The target was bacterial ribonuclease H: MMNIDIYTDGSCIGNPGPGGWAAIINVDGVEYEISGNEPDTTNNRMEMMAMIEALNWLKDRLDRLDNFNNAKITIYSDSNLIVKTLTDGWKRKANLDLWEKIDKVRGFANIRWVWVKAHANNKTNNRVDELAQKEARRLI

The starting antibody Fv, with heavy (H:) and light (L:) chains each numbered sequentially, was: VH: QVQLVQSGAEVKKPGASVKVSCKASGYTFTGYYLHWVRQAPGQGLEWMGRIYTGGDDTKYAPRLQDRVTMTRDTSTSTVYMELSSLRSEDTAVYYCARTARAGLKYWGQGTTVTVSS VL: DVVMTQSPLSLPVTLGQPASISCKSSQSLLKSVGFTLLNWFQQRPGQSPRRLIYWNSNRDSGVPDRFSGSGSGTDFTLKISRVEAEDVGVYYCMQNLVEHYTFGQGTRLEIK

The predicted pose of the binder on its target:
């Protein structure tokens, strides 16, 4: 069984303000990093963008990943709002454009969504947070 | 080169609505939030809300959320702020503003709205 | 909502003398090291607000170096080292750490 663990995070300097997103994608122990930025955005939108971009990255590589059809895909996020919206059906009051993209992109696989505590002892979550902040700072 | 040009002054009666426009130029319209800030005569600045022009993210100040609506028209690079059920205390100068480096750097010239009997 | 409290609300100053304006926030405005989400604006009579300072201590382009911002956490200060006649107006602090931006009440600077 292939294990794919994805850590996502978003960060903004000002809310709204310059923002960055990042993801660390682990495919059976091999790590890949992706990131991006936007000049004027929110923490929530950057966290959602990280998920969208990570899943698009994975979707675009389906034919290059050995044994992917048996893969166990887990996405870790420190956003309680986003994780609960996906797992518990919380009402979507804003960012419906990005929710539509998430719903569309997540349909290629069965994904488990897991909340992790921000700024705690999870090294990978701390790393992805640092990457997102670095991306936001590139815009200043 | 960033410019925000607002519609002209308005005189309204209590209970009416007003719709103020803010036309943007000199930047990629869909890449930034536009904010609305008002200022009653002799008073301070009050943030009213903001709208993302490139997606679905609009937020209003809680005091105004039942009466304010912000919309956009990307074909004309214009944002609108509509305030309904006008009262005399809504008499103010209304500004649109855009962020730079996480703060309101670019401001429109202001639109005076007068609400009187 | 984050409450921003300015003092004094009225500040008469003699030309050429320093001026100091306080702004206090109801919670820390620190996002990360080097990024405190506090802004200062100047509004001259009859004009739109003009941003002077962003991120607590960074002057906008074209703002004279007699203006400086300092402070940390919840306590912030705008200083004008030598007040000039053109500095007459109202000064506002604003926080943009949270999605509902909030302003201080304003400080009216006048020449005595």
């Amino acid at each position: 069984m292939m294990n794919i663990d994805i850590y996502t995070d978003g960060s903004c300097i000002g809310n709204p303000g310059p923002g960055g997103w990042a993801a660390i994608i682990n495919v059976d122990g091999v790590e890949y990093e992706i990131s991006g930025n936007e000049p004027d955005t929110t923490n929530n939108r950057m966290e959602m963008m990280a998920m969208i971009e990570a899943l698009n990255w994975l979707k675009d590589r389906l034919d290059r990943l050995d044994n992917f059809n048996n893969a166990k895909i887990t996405i870790y996020s420190d956003s309680n709002l986003i994780v609960k919206t996906l797992t518990d059906g919380w009402k979507r009051k804003a960012n419906l454009d990005l929710w539509e993209k998430i719903d569309k992109v997540r349909g290629f696989a069965n994904i488990r969504w897991v909340w992790v505590k921000a700024h705690a002892n999870n090294k990978t979550n701390n790393r992805v947070d640092e990457l997102a902040q670095k991306e936001a700072r590139r815009l200043i | 080169q960033v410019q925000l040009v607002q519609s002209g002054a308005e005189v309204k009666k209590p209970g009416a609505s007003v719709k103020v426009s803010c036309k943007a130029s000199g930047y990629t319209f869909t890449g930034y939030y536009l904010h609305w800030v008002r200022q009653a005569p002799g008073q301070g600045l009050e943030w009213m809300g903001r709208i993302y022009t490139g997606g679905d993210d609009t937020k209003y100040a809680p005091r105004l959320q039942d009466r304010v609506t912000m919309t956009r028209d990307t074909s004309t690079s214009t944002v609108y702020m509509e305030l309904s059920s006008l009262r005399s205390e809504d008499t103010a100068v209304y500004y649109c503003a855009r962020t730079a480096r996480a703060g309101l750097k670019y401001w429109g010239q202001g639109t005076t709205v007068t609400v009187s009997s | 909502d984050v409450v921003m409290t300015q003092s004094p609300l009225s500040l008469p100053v003699t030309l050429g003398q320093p001026a100091s304006i306080s702004c206090k926030s109801s919670q820390s405005l620190l996002k990360s090291v080097g990024f405190t989400l506090l802004n200062w604006f100047q509004q001259r009579p009859g004009q739109s607000p003009r941003r002077l300072i962003y991120w607590n201590s960074n002057r906008d382009s074209g703002v004279p170096d007699r203006f400086s911002g300092s402070g940390s956490g919840t306590d912030f200060t705008l200083k004008i080292s030598r007040v000039e006649a053109e500095d007459v107006g109202v000064y506002y602090c604003m926080q943009n750490l949270v999605e509902h931006y909030t302003f201080g009440q304003g400080t009216r600077l006048e020449i005595k």

All complexes described here were modeled, so every binding outcome is a prediction rather than a measurement.

The first mutant, H:Gly31Lys in CDR-H1, improved predicted binding. Glycine had only grazed Pro39 and Asp40 of the target, whereas lysine reached Glu38 on a target strand and formed a salt bridge. The new charge pair apparently outweighed two hydrogen bonds lost elsewhere, from H:Asp56 to the target's Asn95 backbone and from L:Ser32 to its Arg137. This mutant became the incumbent, the design on which further mutations were made and against which they were judged.

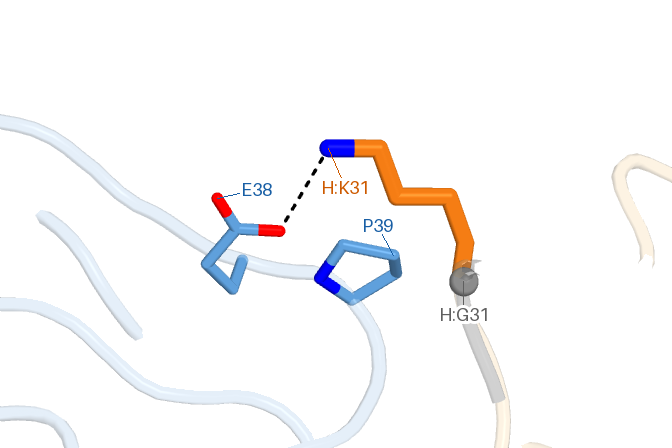
H:Gly31Lys is shown with the old residue in gray, the new side chain in orange, and target Glu38 and Pro39 in blue. The close-ups each come from a single predicted structure, whose polar contacts are dashed; a bond that most other predictions lack is treated as absent in the text.

With H:Gly55Leu in CDR-H2, predicted binding was greatly reduced. The glycine had lain lightly against target Arg45 and Asp97, and the leucine mutant could not be placed reliably on the target. Crowding or a distorted loop was plausible, although no new contacts were available to confirm either.

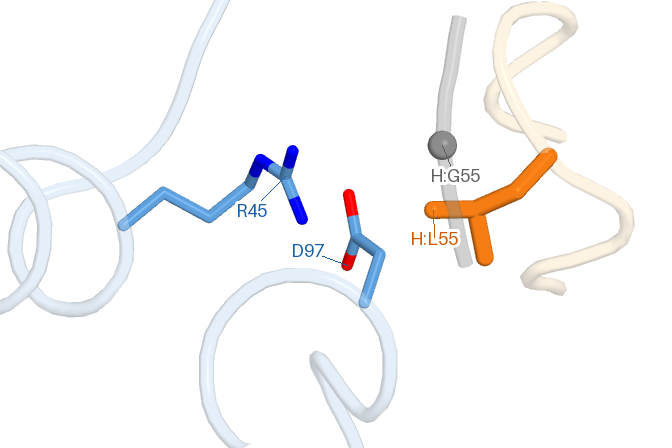
H:Gly55Leu is shown with target Arg45 and Asp97.

The neighboring mutation H:Asp56Leu left predicted binding essentially unchanged. Leucine gave up aspartate's hydrogen bond and packing with target Leu96, but still rested against Asp97 and kept the main-chain hydrogen bonds to Asn95 and Asp97. This position therefore seemed to contribute largely through its backbone. The incumbent retained aspartate.

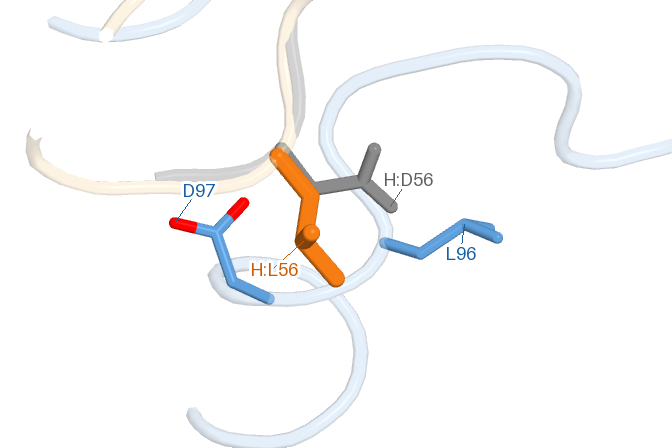
H:Asp56Leu appears beside target Leu96 and Asp97.

H:Gly54Lys, in the same loop, sharply reduced predicted binding. Glycine had brushed target Asp97, yet lysine found no lasting partner despite its complementary charge. The H:Lys31 salt bridge and the packing of H:Asp56 against Asp97 disappeared, and gains at target Pro16, Pro39 and Arg137 did not compensate.

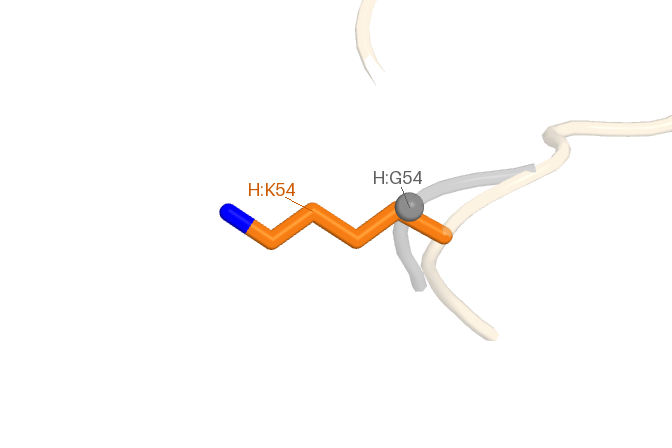
H:Gly54Lys is shown with no target residue near enough to draw.

In CDR-H3, H:Ala102Phe also reduced predicted binding by a wide margin. Alanine had skimmed the target loop running from Ile13 to Pro18, and the mutant gave no dependable model of the complex. The space beside that loop may have suited a methyl group but not an aromatic ring.

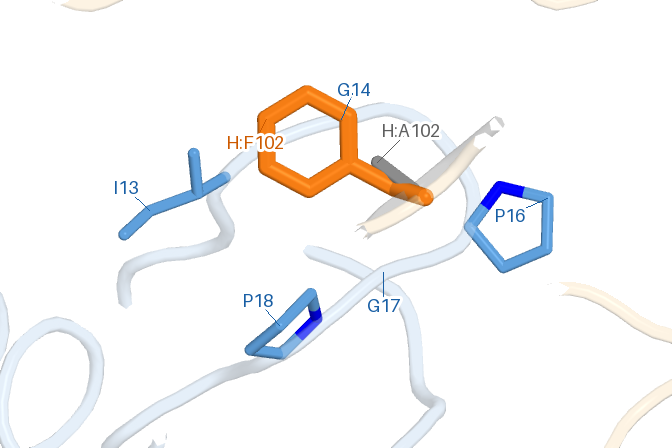
H:Ala102Phe is shown with target Ile13, Gly14, Pro16, Gly17 and Pro18.

For H:Gly54Leu, predicted binding was strongly reduced. Leucine lost glycine's faint contact with target Asp97 and made no stable one of its own, although H:Lys31 gained packing against target Pro39 and L:Ser32 regained its bond to Arg137. The salt bridge survived this time, and the contacts did not explain the result.

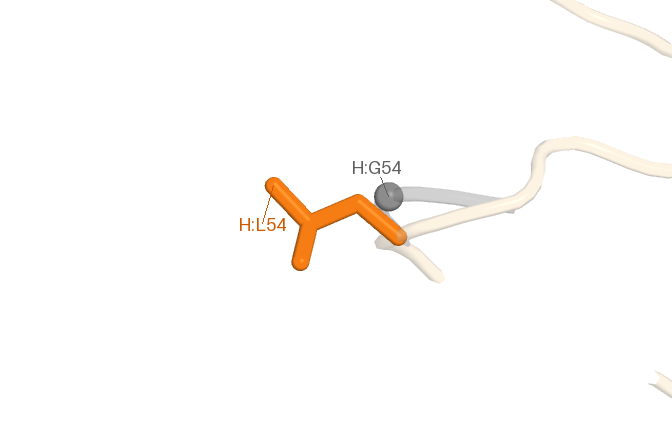
H:Gly54Leu appears alone, with no target residue within drawing range.

H:Gly54Tyr likewise reduced predicted binding severely, and the light contact with target Asp97 gave way to an uncertain binding orientation. Charged, aliphatic and aromatic replacements had now fared alike. The loop probably depended on glycine's small size or on backbone angles that other residues adopt poorly.

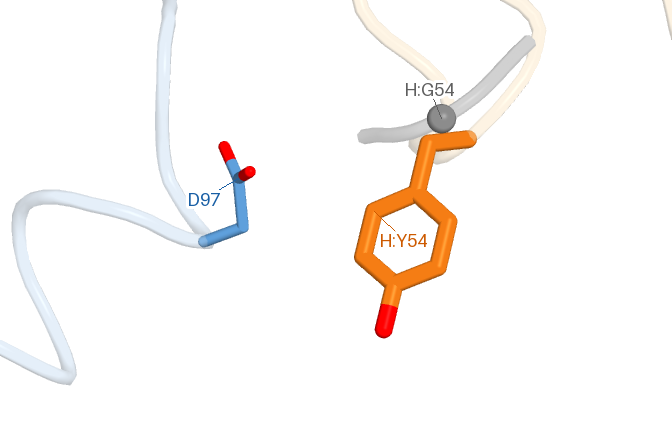
H:Gly54Tyr is shown with target Asp97.

When H:Arg101Tyr was introduced into CDR-H3, predicted binding stayed about the same. Arginine had scarcely reached target Pro18, while tyrosine lay against Ile140, and H:Asp56 recovered its side-chain bond to the target's Asn95 backbone. These added contacts brought no clear advantage, and the mutation was not kept.

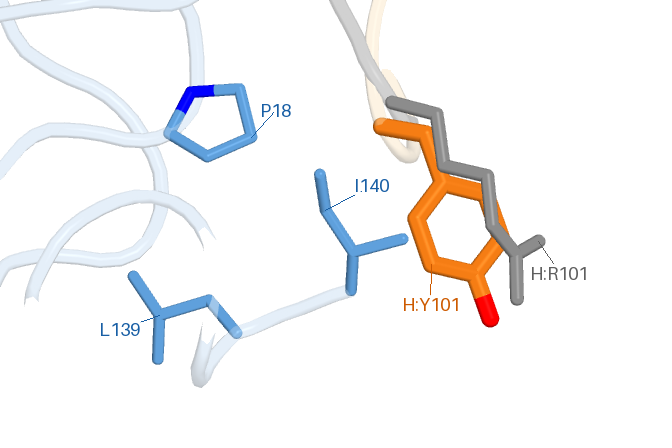
H:Arg101Tyr appears with target Pro18, Leu139 and Ile140.

The CDR-H2 mutant H:Asp57Thr showed greatly reduced predicted binding. Aspartate had sat against target Arg45 and Asn95, but with threonine no trustworthy arrangement emerged. Removing a negative charge near the arginine may have been responsible, as may the introduction of a branch close to the backbone.

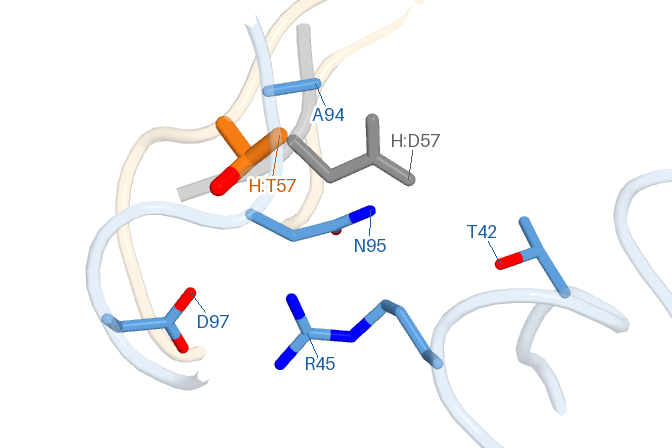
H:Asp57Thr is overlaid on the incumbent's pose, with target Thr42, Arg45, Ala94, Asn95 and Asp97.

L:Val98Leu in CDR-L3 made no appreciable difference to predicted binding. Both side chains only just reached target Asn15, so the extra carbon evidently found little to cover. L:Ser32 regained its hydrogen bond to target Arg137, but the incumbent stood.

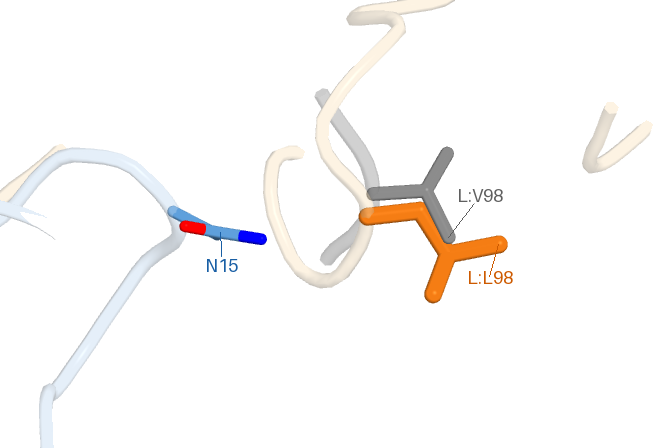
L:Val98Leu is shown beside target Asn15.

H:Gly55Asn reduced predicted binding, though less than leucine had at this position. Unlike glycine, asparagine packed against target Asp97 and hydrogen-bonded to it, while H:Asp57 and L:Tyr101 also gained contacts. However, H:Asp56 lost its backbone pairing with target Asn95 and its packing against Leu96, and H:Tyr33 parted from target Thr42. Together, the two replacements suggested that a side chain here disturbed the seating of the loop, so glycine stayed.

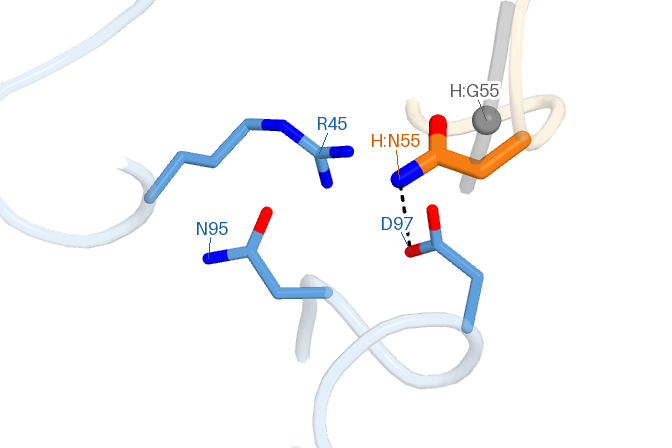
H:Gly55Asn appears with target Arg45, Asn95 and Asp97.

With L:Ser32Tyr in CDR-L1, predicted binding was improved. Serine had no persistent target contact in the incumbent. Tyrosine hydrogen-bonded to target Ser11 and packed against Ile13 and Gln133, while L:Tyr101 gained packing against Asn15. A ring tipped with a hydroxyl probably suited this mixed surface, covering a nonpolar side chain while reaching a polar one. The new incumbent was H:Gly31Lys/L:Ser32Tyr.

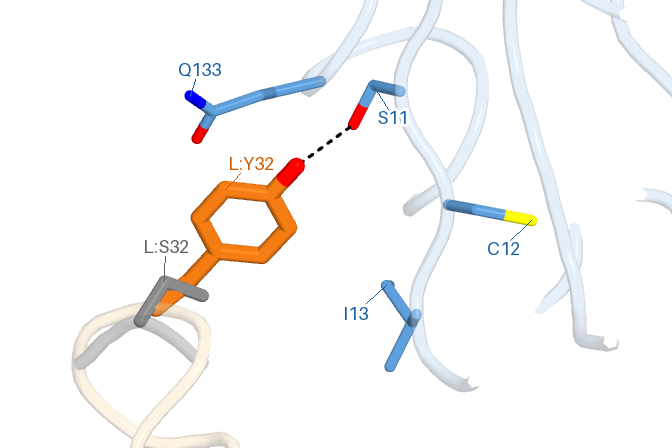
L:Ser32Tyr is shown with target Ser11, Cys12, Ile13 and Gln133.

L:Tyr101Trp in CDR-L3 left predicted binding effectively unchanged. Both rings lay against target Asn15 and Pro16, and the hydrogen bond simply moved from the backbone of Pro16 to that of Asn15. Either aromatic donor appeared able to fill this role, and tyrosine was retained.

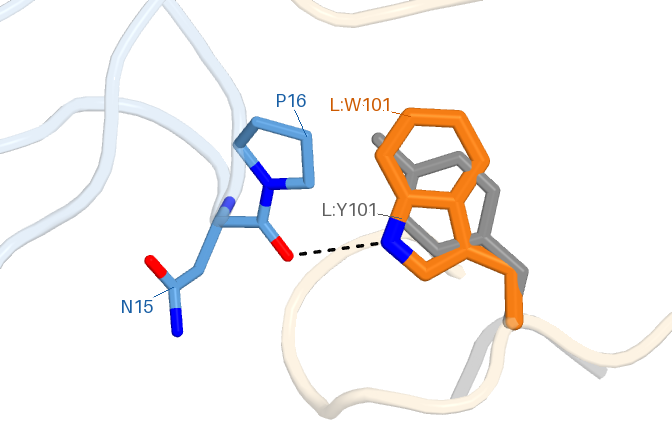
L:Tyr101Trp appears beside target Asn15 and Pro16.

In CDR-L2, L:Trp55Ile improved predicted binding. Tryptophan had contacted both Ile13 and Ile140 of the target, whereas isoleucine kept only Ile140. Meanwhile, H:Ala102 settled against target Ile13, H:Thr99 packed against Asp40, and H:Asp56 recovered its side-chain bond to the Asn95 backbone. The smaller hydrophobic residue may have let the heavy chain sit closer, and the mutation was carried forward.

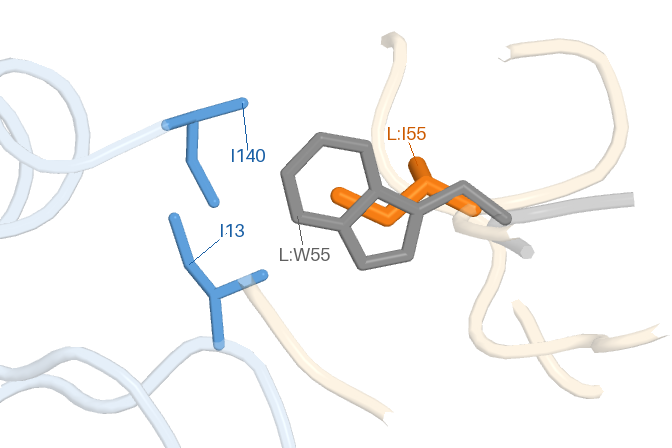
L:Trp55Ile is shown with target Ile13 and Ile140.

The best design overall was H:Gly31Lys/L:Ser32Tyr/L:Trp55Ile, with a confidently modeled interface and predicted binding greatly improved over the start. Its sequence was: VH: QVQLVQSGAEVKKPGASVKVSCKASGYTFTKYYLHWVRQAPGQGLEWMGRIYTGGDDTKYAPRLQDRVTMTRDTSTSTVYMELSSLRSEDTAVYYCARTARAGLKYWGQGTTVTVSS VL: DVVMTQSPLSLPVTLGQPASISCKSSQSLLKYVGFTLLNWFQQRPGQSPRRLIYINSNRDSGVPDRFSGSGSGTDFTLKISRVEAEDVGVYYCMQNLVEHYTFGQGTRLEIK

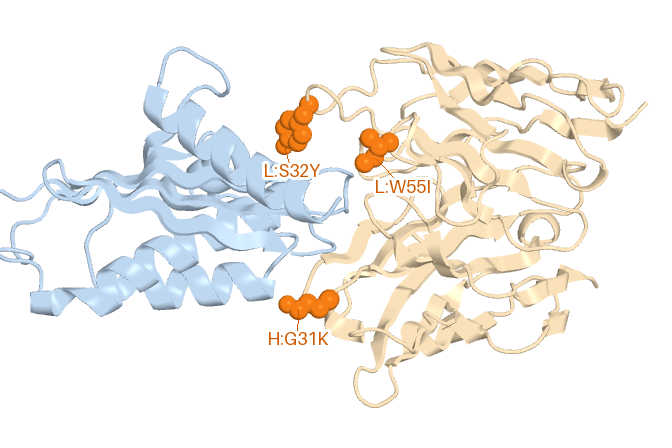
The final complex is shown with the target in pale blue, the binder in pale orange, and the side chains that differ from the start as orange spheres.

Against this target, the predictions favored a long, positive side chain at H:31 to pair with Glu38, and a hydrogen-bonding aromatic at L:32 to span Ser11, Ile13 and Gln133. At L:55 they favored a medium-sized hydrophobic residue against target Ile140, with L:Phe35 and L:Leu37 helping to cover the patch around Ile13. The target's Asn15 and Pro16 accepted either tyrosine or tryptophan at L:101. Other modeled contacts, not tested by mutation, joined H:Tyr32, H:Tyr33 and H:Thr99 to target Asp40, H:His35 to Pro16, H:Tyr52 to Arg45, and the L:Asn96 backbone to Asn15.

The predictions also favored keeping aspartate at H:57 beside target Arg45 and preserving the backbone bonds of H:56, whose side chain mattered less. They argued against replacing H:Gly54 or H:Gly55 and against a bulky ring at H:102. At these positions, a small residue with little target contact did not imply room for a larger one.